Editing a nanobody against a Microbacterium lacticum helix-turn-helix protein

The target, a helix-turn-helix protein from Microbacterium lacticum: MGRDVELDDLGRMRAIAHPVRWQVLKELYSGAVLTATQAGELTGLSASAMSYHLQHLAKLGLIERDASADGRERPWKAAGSGLRMSAQPDATVGAAMMQNLLADLARLLATPPPGPGEASPAATGSAE

The starting nanobody, numbered sequentially along its chain: EVQLVESGGGLVQAGGSLRLSCVASGITIDGFLMAWYRQPPGNERDWVATIIFDNAFYADSVKGRFTVSRDNAKNTLYLQMNSLEPEDTATYYCWDPSRKIWGQGTLVTVSS

Here is the predicted structure of the unmutated complex.
Amino acid sequence: MGRDVELDDLGRMRAIAHPVRWQVLKELYSGAVLTATQAGELTGLSASAMSYHLQHLAKLGLIERDASADGRERPWKAAGSGLRMSAQPDATVGAAMMQNLLADLARLLATPPPGPGEASPAATGSAE
Amino acid sequence: EVQLVESGGGLVQAGGSLRLSCVASGITIDGFLMAWYRQPPGNERDWVATIIFDNAFYADSVKGRFTVSRDNAKNTLYLQMNSLEPEDTATYYCWDPSRKIWGQGTLVTVSS
């Protein structure tokens, strides 16, 4: 289990309950490596506002800097291969997490994911 | 290597039951969102069920007949399918939206 990051305290659970932080975490834990600018583009935030969220997540051990040779803006990556819920959140944090996941369900129902073996052809589709 | 592996499919008579399993390897199925989809032969993939923590959501066509559950200790997602109908014939897939991975699928054939 050294590959999962444990959500075993209220600080980590509260951090992921924020909808912007949850959206970025999903991208990073799916394997993305993002700068603050790139993460801001995904969430509609400025690079500086996003950097605040990313640094908060990093302080909690949920993400880390990628070992990049880029000297200007170092990207971020997941600190492990997955997030694991190992304790129950309190009611307030649990409700916020549920709201994030219900929003995810709504998006999944509105825009079905690509099938197995299908590339993500969004760039190709938009060229048409 | 990260993968999801479905099992439990097969041939069953209408009115019968099957339980599908989706076992994760290389990752832990977390307490968040997991989904079941199905693709009938020659048709598009349809959403079947989603589990969010301990809460289950179902397509209207399977509500009351199918139950999604998971066992985090066994790293396994389940789909219990009861009162099966020929229209339930499909390849069933589990989907992890946070990692954007599909399982390989398990074929369910319901004969009349």

All structures and binding changes here were predicted by computer, and none was measured.

The first design put alanine in place of Leu33, a CDR1 residue that lay against the target's helical Asp104 and Leu105. Modelled with the target, it seemed a far weaker binder than the starting design. It had no reliable placement on the target, perhaps because alanine's methyl group could not fill the space leucine left.

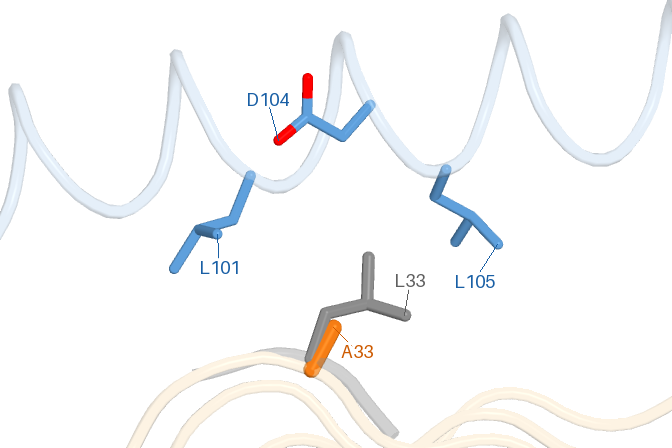
Alanine in place of Leu33, overlaid on the earlier pose near target Leu101, Asp104 and Leu105, with the old side chain gray, the new one orange and target residues blue. Dashes in these pictures mark polar contacts in a single prediction; the description keeps to bonds found in a majority of the models.

Again from the starting design, glutamine went in place of Ser98, a CDR3 residue that only brushed the target's Lys26, Tyr29 and Ser30. The predicted complex appeared about as stable as before, and the edit was not kept. Glutamine also reached the target's Gly82 and Leu83, but all its contacts were glancing, so extra length alone apparently offered little.

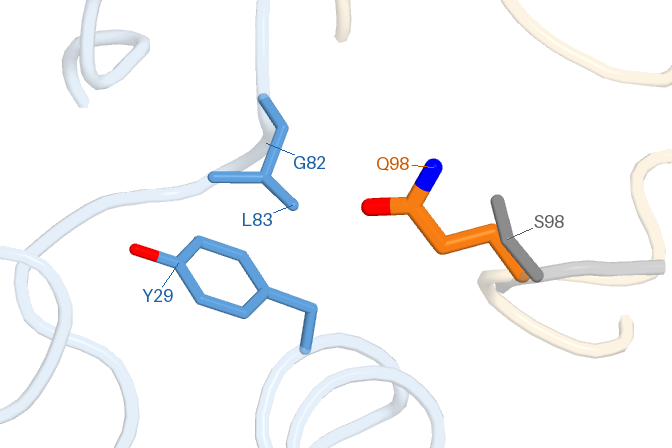
Glutamine in place of Ser98, with target Tyr29, Gly82 and Leu83.

Next came isoleucine in place of Leu33, the residue resting on the target's Asp104 and Leu105. Predicted binding worsened sharply, with no dependable bound arrangement. Isoleucine matches leucine in size and greasiness but branches nearer the backbone, so shape probably mattered here as well as bulk.

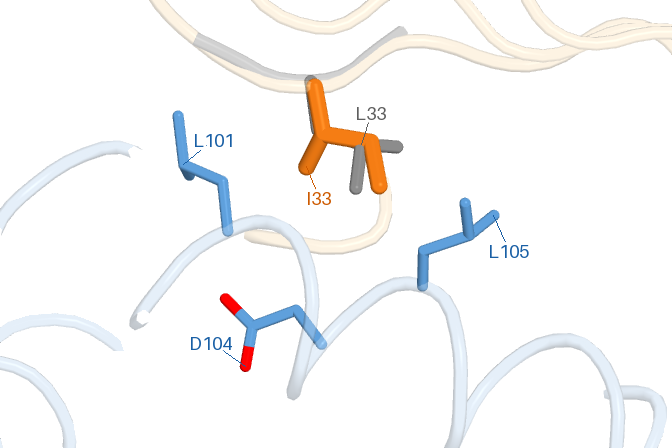
Isoleucine in place of Leu33, with target Leu101, Asp104 and Leu105.

In CDR2, tyrosine was tried in place of Phe57, whose ring sat on the target's Leu102 and Leu105. With this edit, the binder was expected to hold the target far less well, and its position became uncertain. Tyrosine adds only a hydroxyl, which may have lacked room or a hydrogen-bonding partner among these leucines.

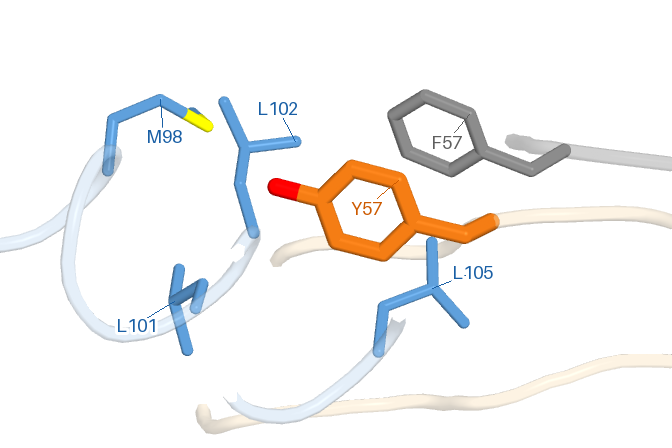
Tyrosine in place of Phe57, with target Met98, Leu101, Leu102 and Leu105.

Another CDR2 edit put leucine in place of Thr50, which touched the target's Leu105. The computed verdict was a badly impaired binder. No trustworthy complex emerged, but crowding was a plausible cause, since the binder's Leu33, Ile52 and Phe57 already gathered around that same target leucine.

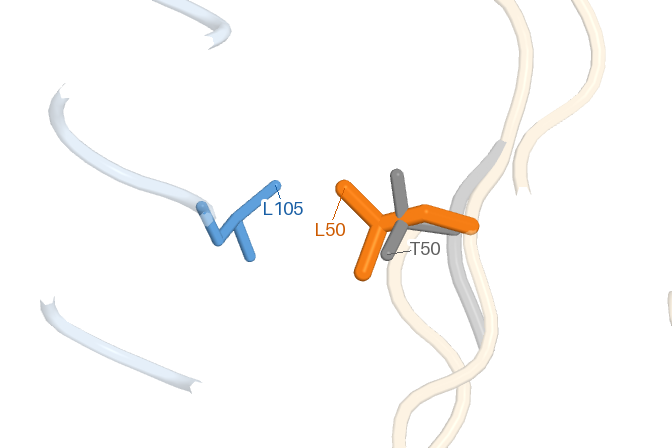
Leucine in place of Thr50, overlaid on the earlier pose beside target Leu105.

Glutamate then went in place of Asp30, a CDR1 residue that grazed the target's Leu83 and Arg84. In the model, this design seemed a much weaker binder. The glutamate lay near the target's Asp4, the binder shifted, and its Phe32 lost contact with the target's Leu7, Ile16 and Leu101. The longer side chain probably brought like charges together, at a cost to the neighbouring packing.

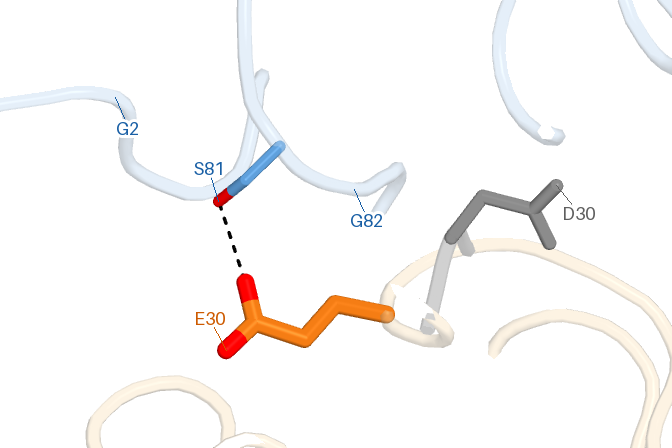
Glutamate in place of Asp30, with the old binder overlaid on the new pose near target Gly2, Ser81 and Gly82.

The next design had glutamine in place of Leu33, the CDR1 contact with the target's Asp104 and Leu105. Its modelled complex appeared far less stable than that of the starting design, still the best design so far. The binder found no convincing position. Together with the alanine and isoleucine results, this suggested a site that needed leucine's size, shape and nonpolar surface all at once.

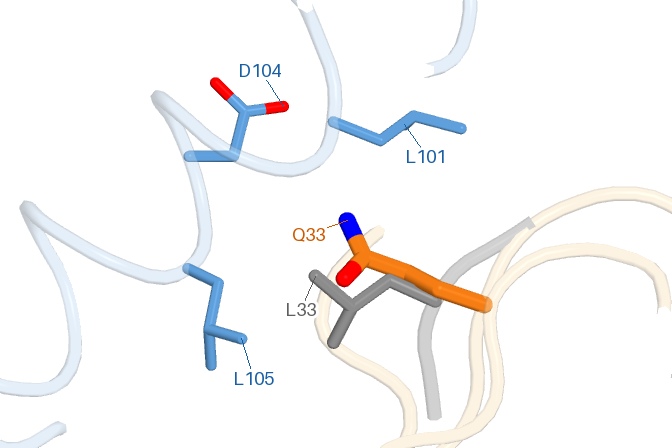
Glutamine in place of Leu33, with target Leu101, Asp104 and Leu105.

Phenylalanine was then tried in place of Ser98, which lightly touched the target's Lys26, Tyr29 and Ser30. Predicted binding improved, and this became the best design so far. The ring settled against the target's Trp22, Lys26, Tyr29 and Leu83, although the binder's Phe53 lost contact with target Met85. A broad nonpolar face likely suited these rings and hydrocarbon chains in a way that polar serine and glutamine did not.

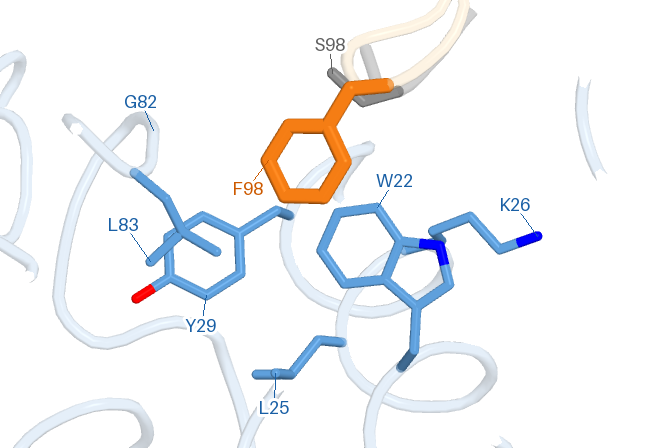
Phenylalanine in place of Ser98, with target Trp22, Leu25, Lys26, Tyr29, Gly82 and Leu83.

On that background, threonine went in place of Ile27, a CDR1 residue in faint contact with the target's Asp4 and Ser81. With this edit, the binder was expected to bind better, and it joined Phe98 in the best design so far. Threonine formed a hydrogen bond to target Asp4, while the binder's Leu33 lost contact with target Leu108. A hydroxyl suits a carboxylate neighbour, though the new bond was not necessarily the source of the gain.

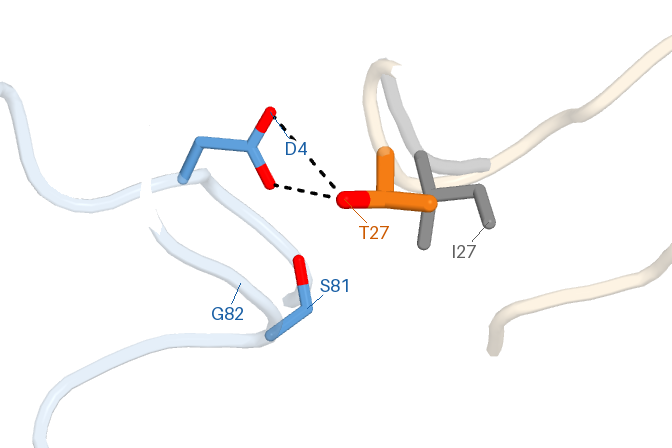
Threonine in place of Ile27, with target Asp4, Ser81 and Gly82.

The following edit put methionine in place of Ile52, a CDR2 residue nestled against the target's Met98, Leu101, Leu102 and Leu105. The prediction was a severely impaired binder. Methionine kept the leucine contacts but lost target Met98, and the binder's Phe32 came away from target Leu101. A flexible, unbranched chain probably filled this stretch of helix surface less snugly than compact isoleucine.

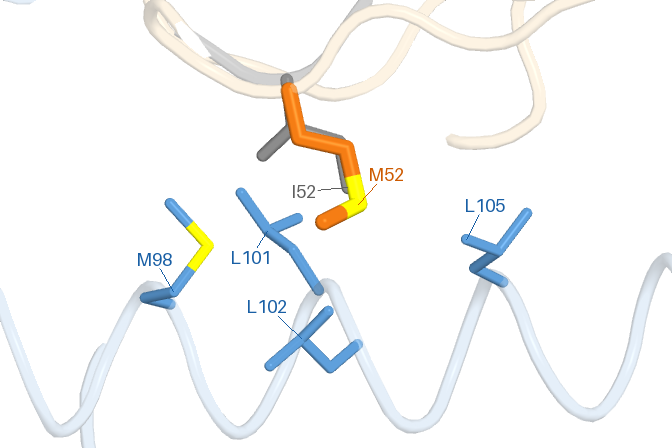
Methionine in place of Ile52, with target Met98, Leu101, Leu102 and Leu105.

Leucine was tried in place of Phe32, the CDR1 ring lodged among the target's Leu7, Ile16, Trp22, Leu83 and Leu101. As modelled, this design seemed a weaker binder than the best design so far. Leucine touched the target's Trp22, Met85 and Leu101 but missed Leu7, Ile16 and Leu83. The binder's Thr28 gained packing against target Asp4, but its Gly26 lost a backbone hydrogen bond to target Ser81 and its Leu33 left target Asp104. The smaller side chain likely underfilled the pocket.

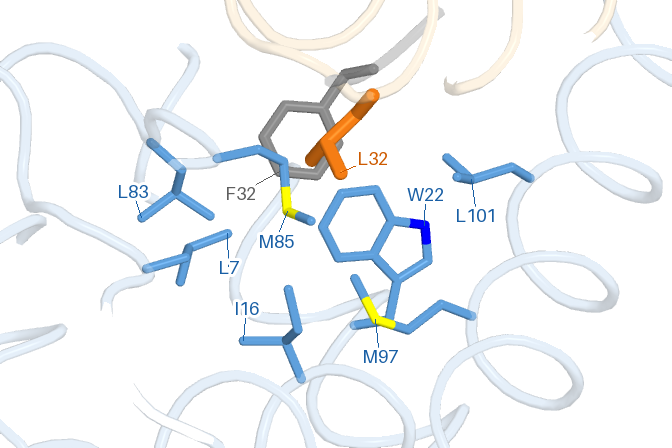
Leucine in place of Phe32, with target Leu7, Ile16, Trp22, Leu83, Met85 and Leu101.

In CDR3, histidine went in place of Arg99, which hydrogen-bonded to the backbone of the target's Ser81. The predicted complex appeared more stable, so the best design so far now carried Thr27, Phe98 and His99. Histidine made the same hydrogen bond, and the contacts therefore did not explain the gain. One possibility was that a compact ring held the bond with less loss of freedom than a long, flexible arginine.

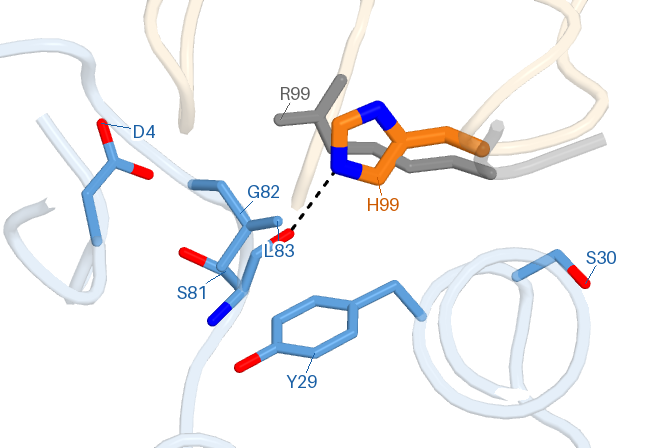
Histidine in place of Arg99, with target Tyr29, Ser30, Ser81 and Gly82.

Next was glutamate in place of Gly31, a CDR1 residue that just reached the target's Leu101. Computed binding fell steeply, and the binder could not be placed with confidence. Glycine fits tight spaces and permits unusual backbone angles, so glutamate may have strained the loop or pushed a charge against a nonpolar surface.

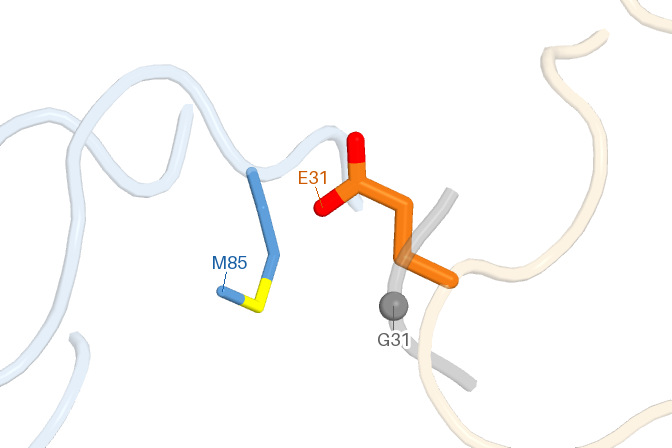
Glutamate in place of Gly31, overlaid on the earlier pose near target Met85.

Phenylalanine then went in place of Thr27, the binder's hydrogen-bond partner for target Asp4. With this edit, the binder was expected to bind about as well as the best design so far, and threonine stayed. The ring only skimmed the target's Asp4, Ser81 and Gly82. Since the hydrogen bond could vanish without a clear penalty, it seemed dispensable, and the contacts left threonine's earlier advantage over isoleucine unexplained.

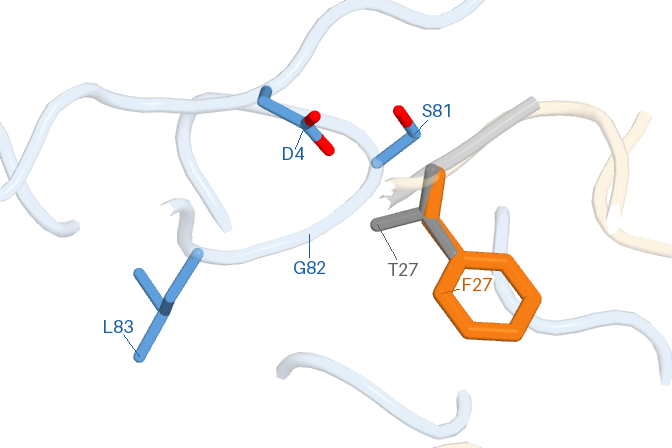
Phenylalanine in place of Thr27, with target Asp4, Ser81, Gly82 and Leu83.

Another design put asparagine in place of His99, which bonded to the backbone of target Ser81. The computed verdict was a greatly impaired binder, with no reliable bound position. Asparagine can also donate hydrogen bonds, but it may have lacked the reach or geometry that let both arginine and histidine make this one.

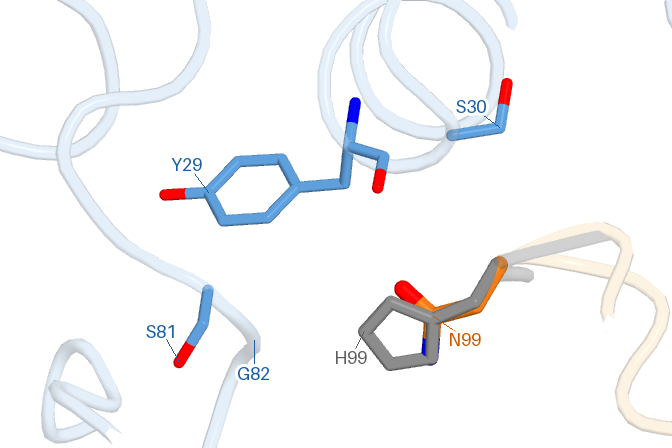
Asparagine in place of His99, overlaid on the earlier pose near target Tyr29, Ser30, Ser81 and Gly82.

In CDR2, asparagine was tried in place of Phe53, which covered the target's Met85, Met97, Met98 and Leu101. The modelled design seemed a far weaker binder. Asparagine made only a marginal contact with target Met98, while the binder's Leu33 lost target Leu101 and its Ile52 lost target Leu102. Methionines pack well against aromatic rings, and a small polar group probably left this patch bare and loosened its neighbours.

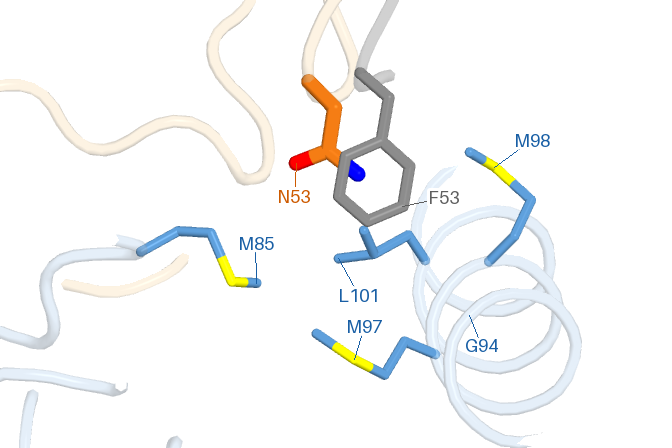
Asparagine in place of Phe53, with target Met85, Met97, Met98 and Leu101.

Tyrosine went in place of His99, the CDR3 link to the backbone of target Ser81. The predicted complex appeared much less stable than that of the best design so far. Tyrosine made no consistent target contact, and the binder moved, losing the backbone hydrogen bond from its Thr28 to target Asp4 and the contact of its Phe32 with target Leu101. The larger, rigid ring probably could not aim its hydroxyl where arginine and histidine had bonded.

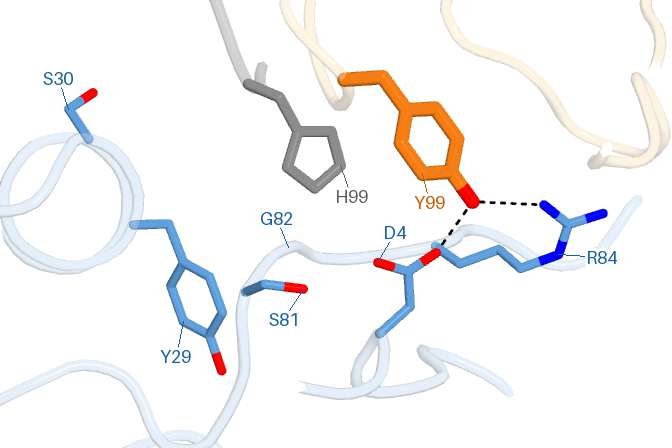
Tyrosine in place of His99, with target Asp4, Tyr29, Ser30, Ser81 and Gly82.

Arginine was then put in place of Ile52, which sat among the target's Met98, Leu101, Leu102 and Leu105. Predicted binding worsened greatly, leaving no credible arrangement of the complex. Like methionine, arginine lacks isoleucine's compact shape, and it would also have brought a charge into a greasy patch.

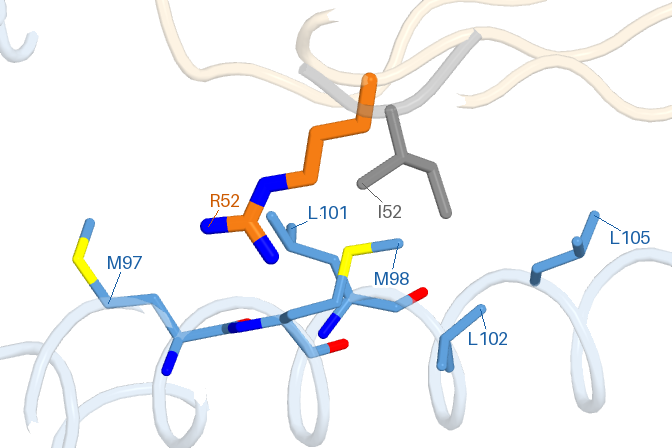
Arginine in place of Ile52, overlaid on the earlier pose near target Met98, Leu101, Leu102 and Leu105.

Tyrosine was also tried in place of Phe32, which in the best design so far contacted the target's Ile16, Trp22, Leu83 and Leu101. With this edit, the binder was expected to bind less well. Tyrosine lay against the target's Trp22, Leu83 and Met85 and hydrogen-bonded to the Leu83 backbone, but it lost Ile16 and Leu101. Satisfying the hydroxyl may have drawn the ring out of position, so that, like leucine, it filled the pocket less well than phenylalanine.

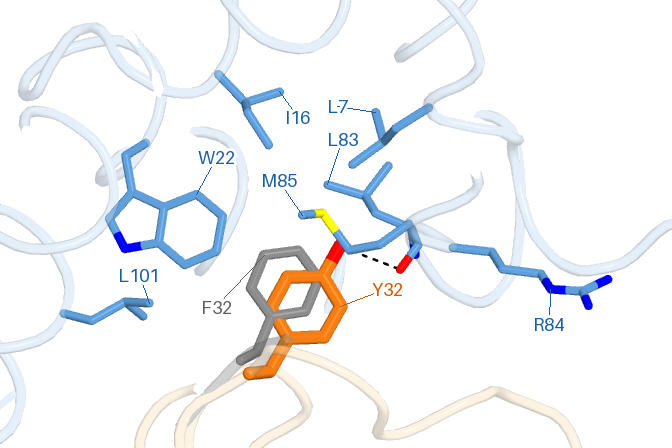
Tyrosine in place of Phe32, with target Ile16, Trp22, Leu83, Met85 and Leu101.

The best design overall carried threonine in place of Ile27, phenylalanine in place of Ser98 and histidine in place of Arg99. It was predicted to bind far better than the starting design, and its interface was modelled with confidence.

Its sequence: EVQLVESGGGLVQAGGSLRLSCVASGTTIDGFLMAWYRQPPGNERDWVATIIFDNAFYADSVKGRFTVSRDNAKNTLYLQMNSLEPEDTATYYCWDPFHKIWGQGTLVTVSS

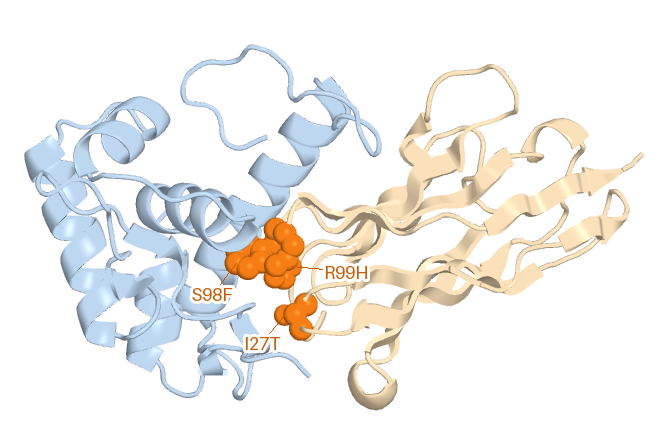
The whole final complex, with the target pale blue, the binder pale orange and the edited side chains Thr27, Phe98 and His99 as orange spheres.

For this target, the predictions favored a closely fitted nonpolar surface over the helix bearing Met97, Met98, Leu101, Leu102 and Leu105. On the binder, that meant leucine at 33, compact isoleucine at 52, phenylalanine at 53 and 57, and small residues at Gly31 and Thr50. They also favored phenylalanine at binder position 32, in the pocket around target Ile16, Trp22 and Leu83, and at binder position 98, against target Trp22, Lys26 and Tyr29.

Among the polar contacts, the predictions favored a side chain at binder position 99 able to bond to the target's Ser81 backbone, with histidine the best tried. Binder position 27 accepted threonine or phenylalanine. The salt bridge from binder Lys100 to target Glu27 and the framework packing of binder Trp102 along target Pro113 to Pro116 were present at the start and the end, but their importance went untested.

The predictions argued against adding charges or polar groups to the nonpolar core, and against lengthening the binder's Asp30 toward the target's Asp4. Even conservative swaps fared poorly where the fit was already close, whereas the predicted gains came at lightly engaged positions and a single polar contact.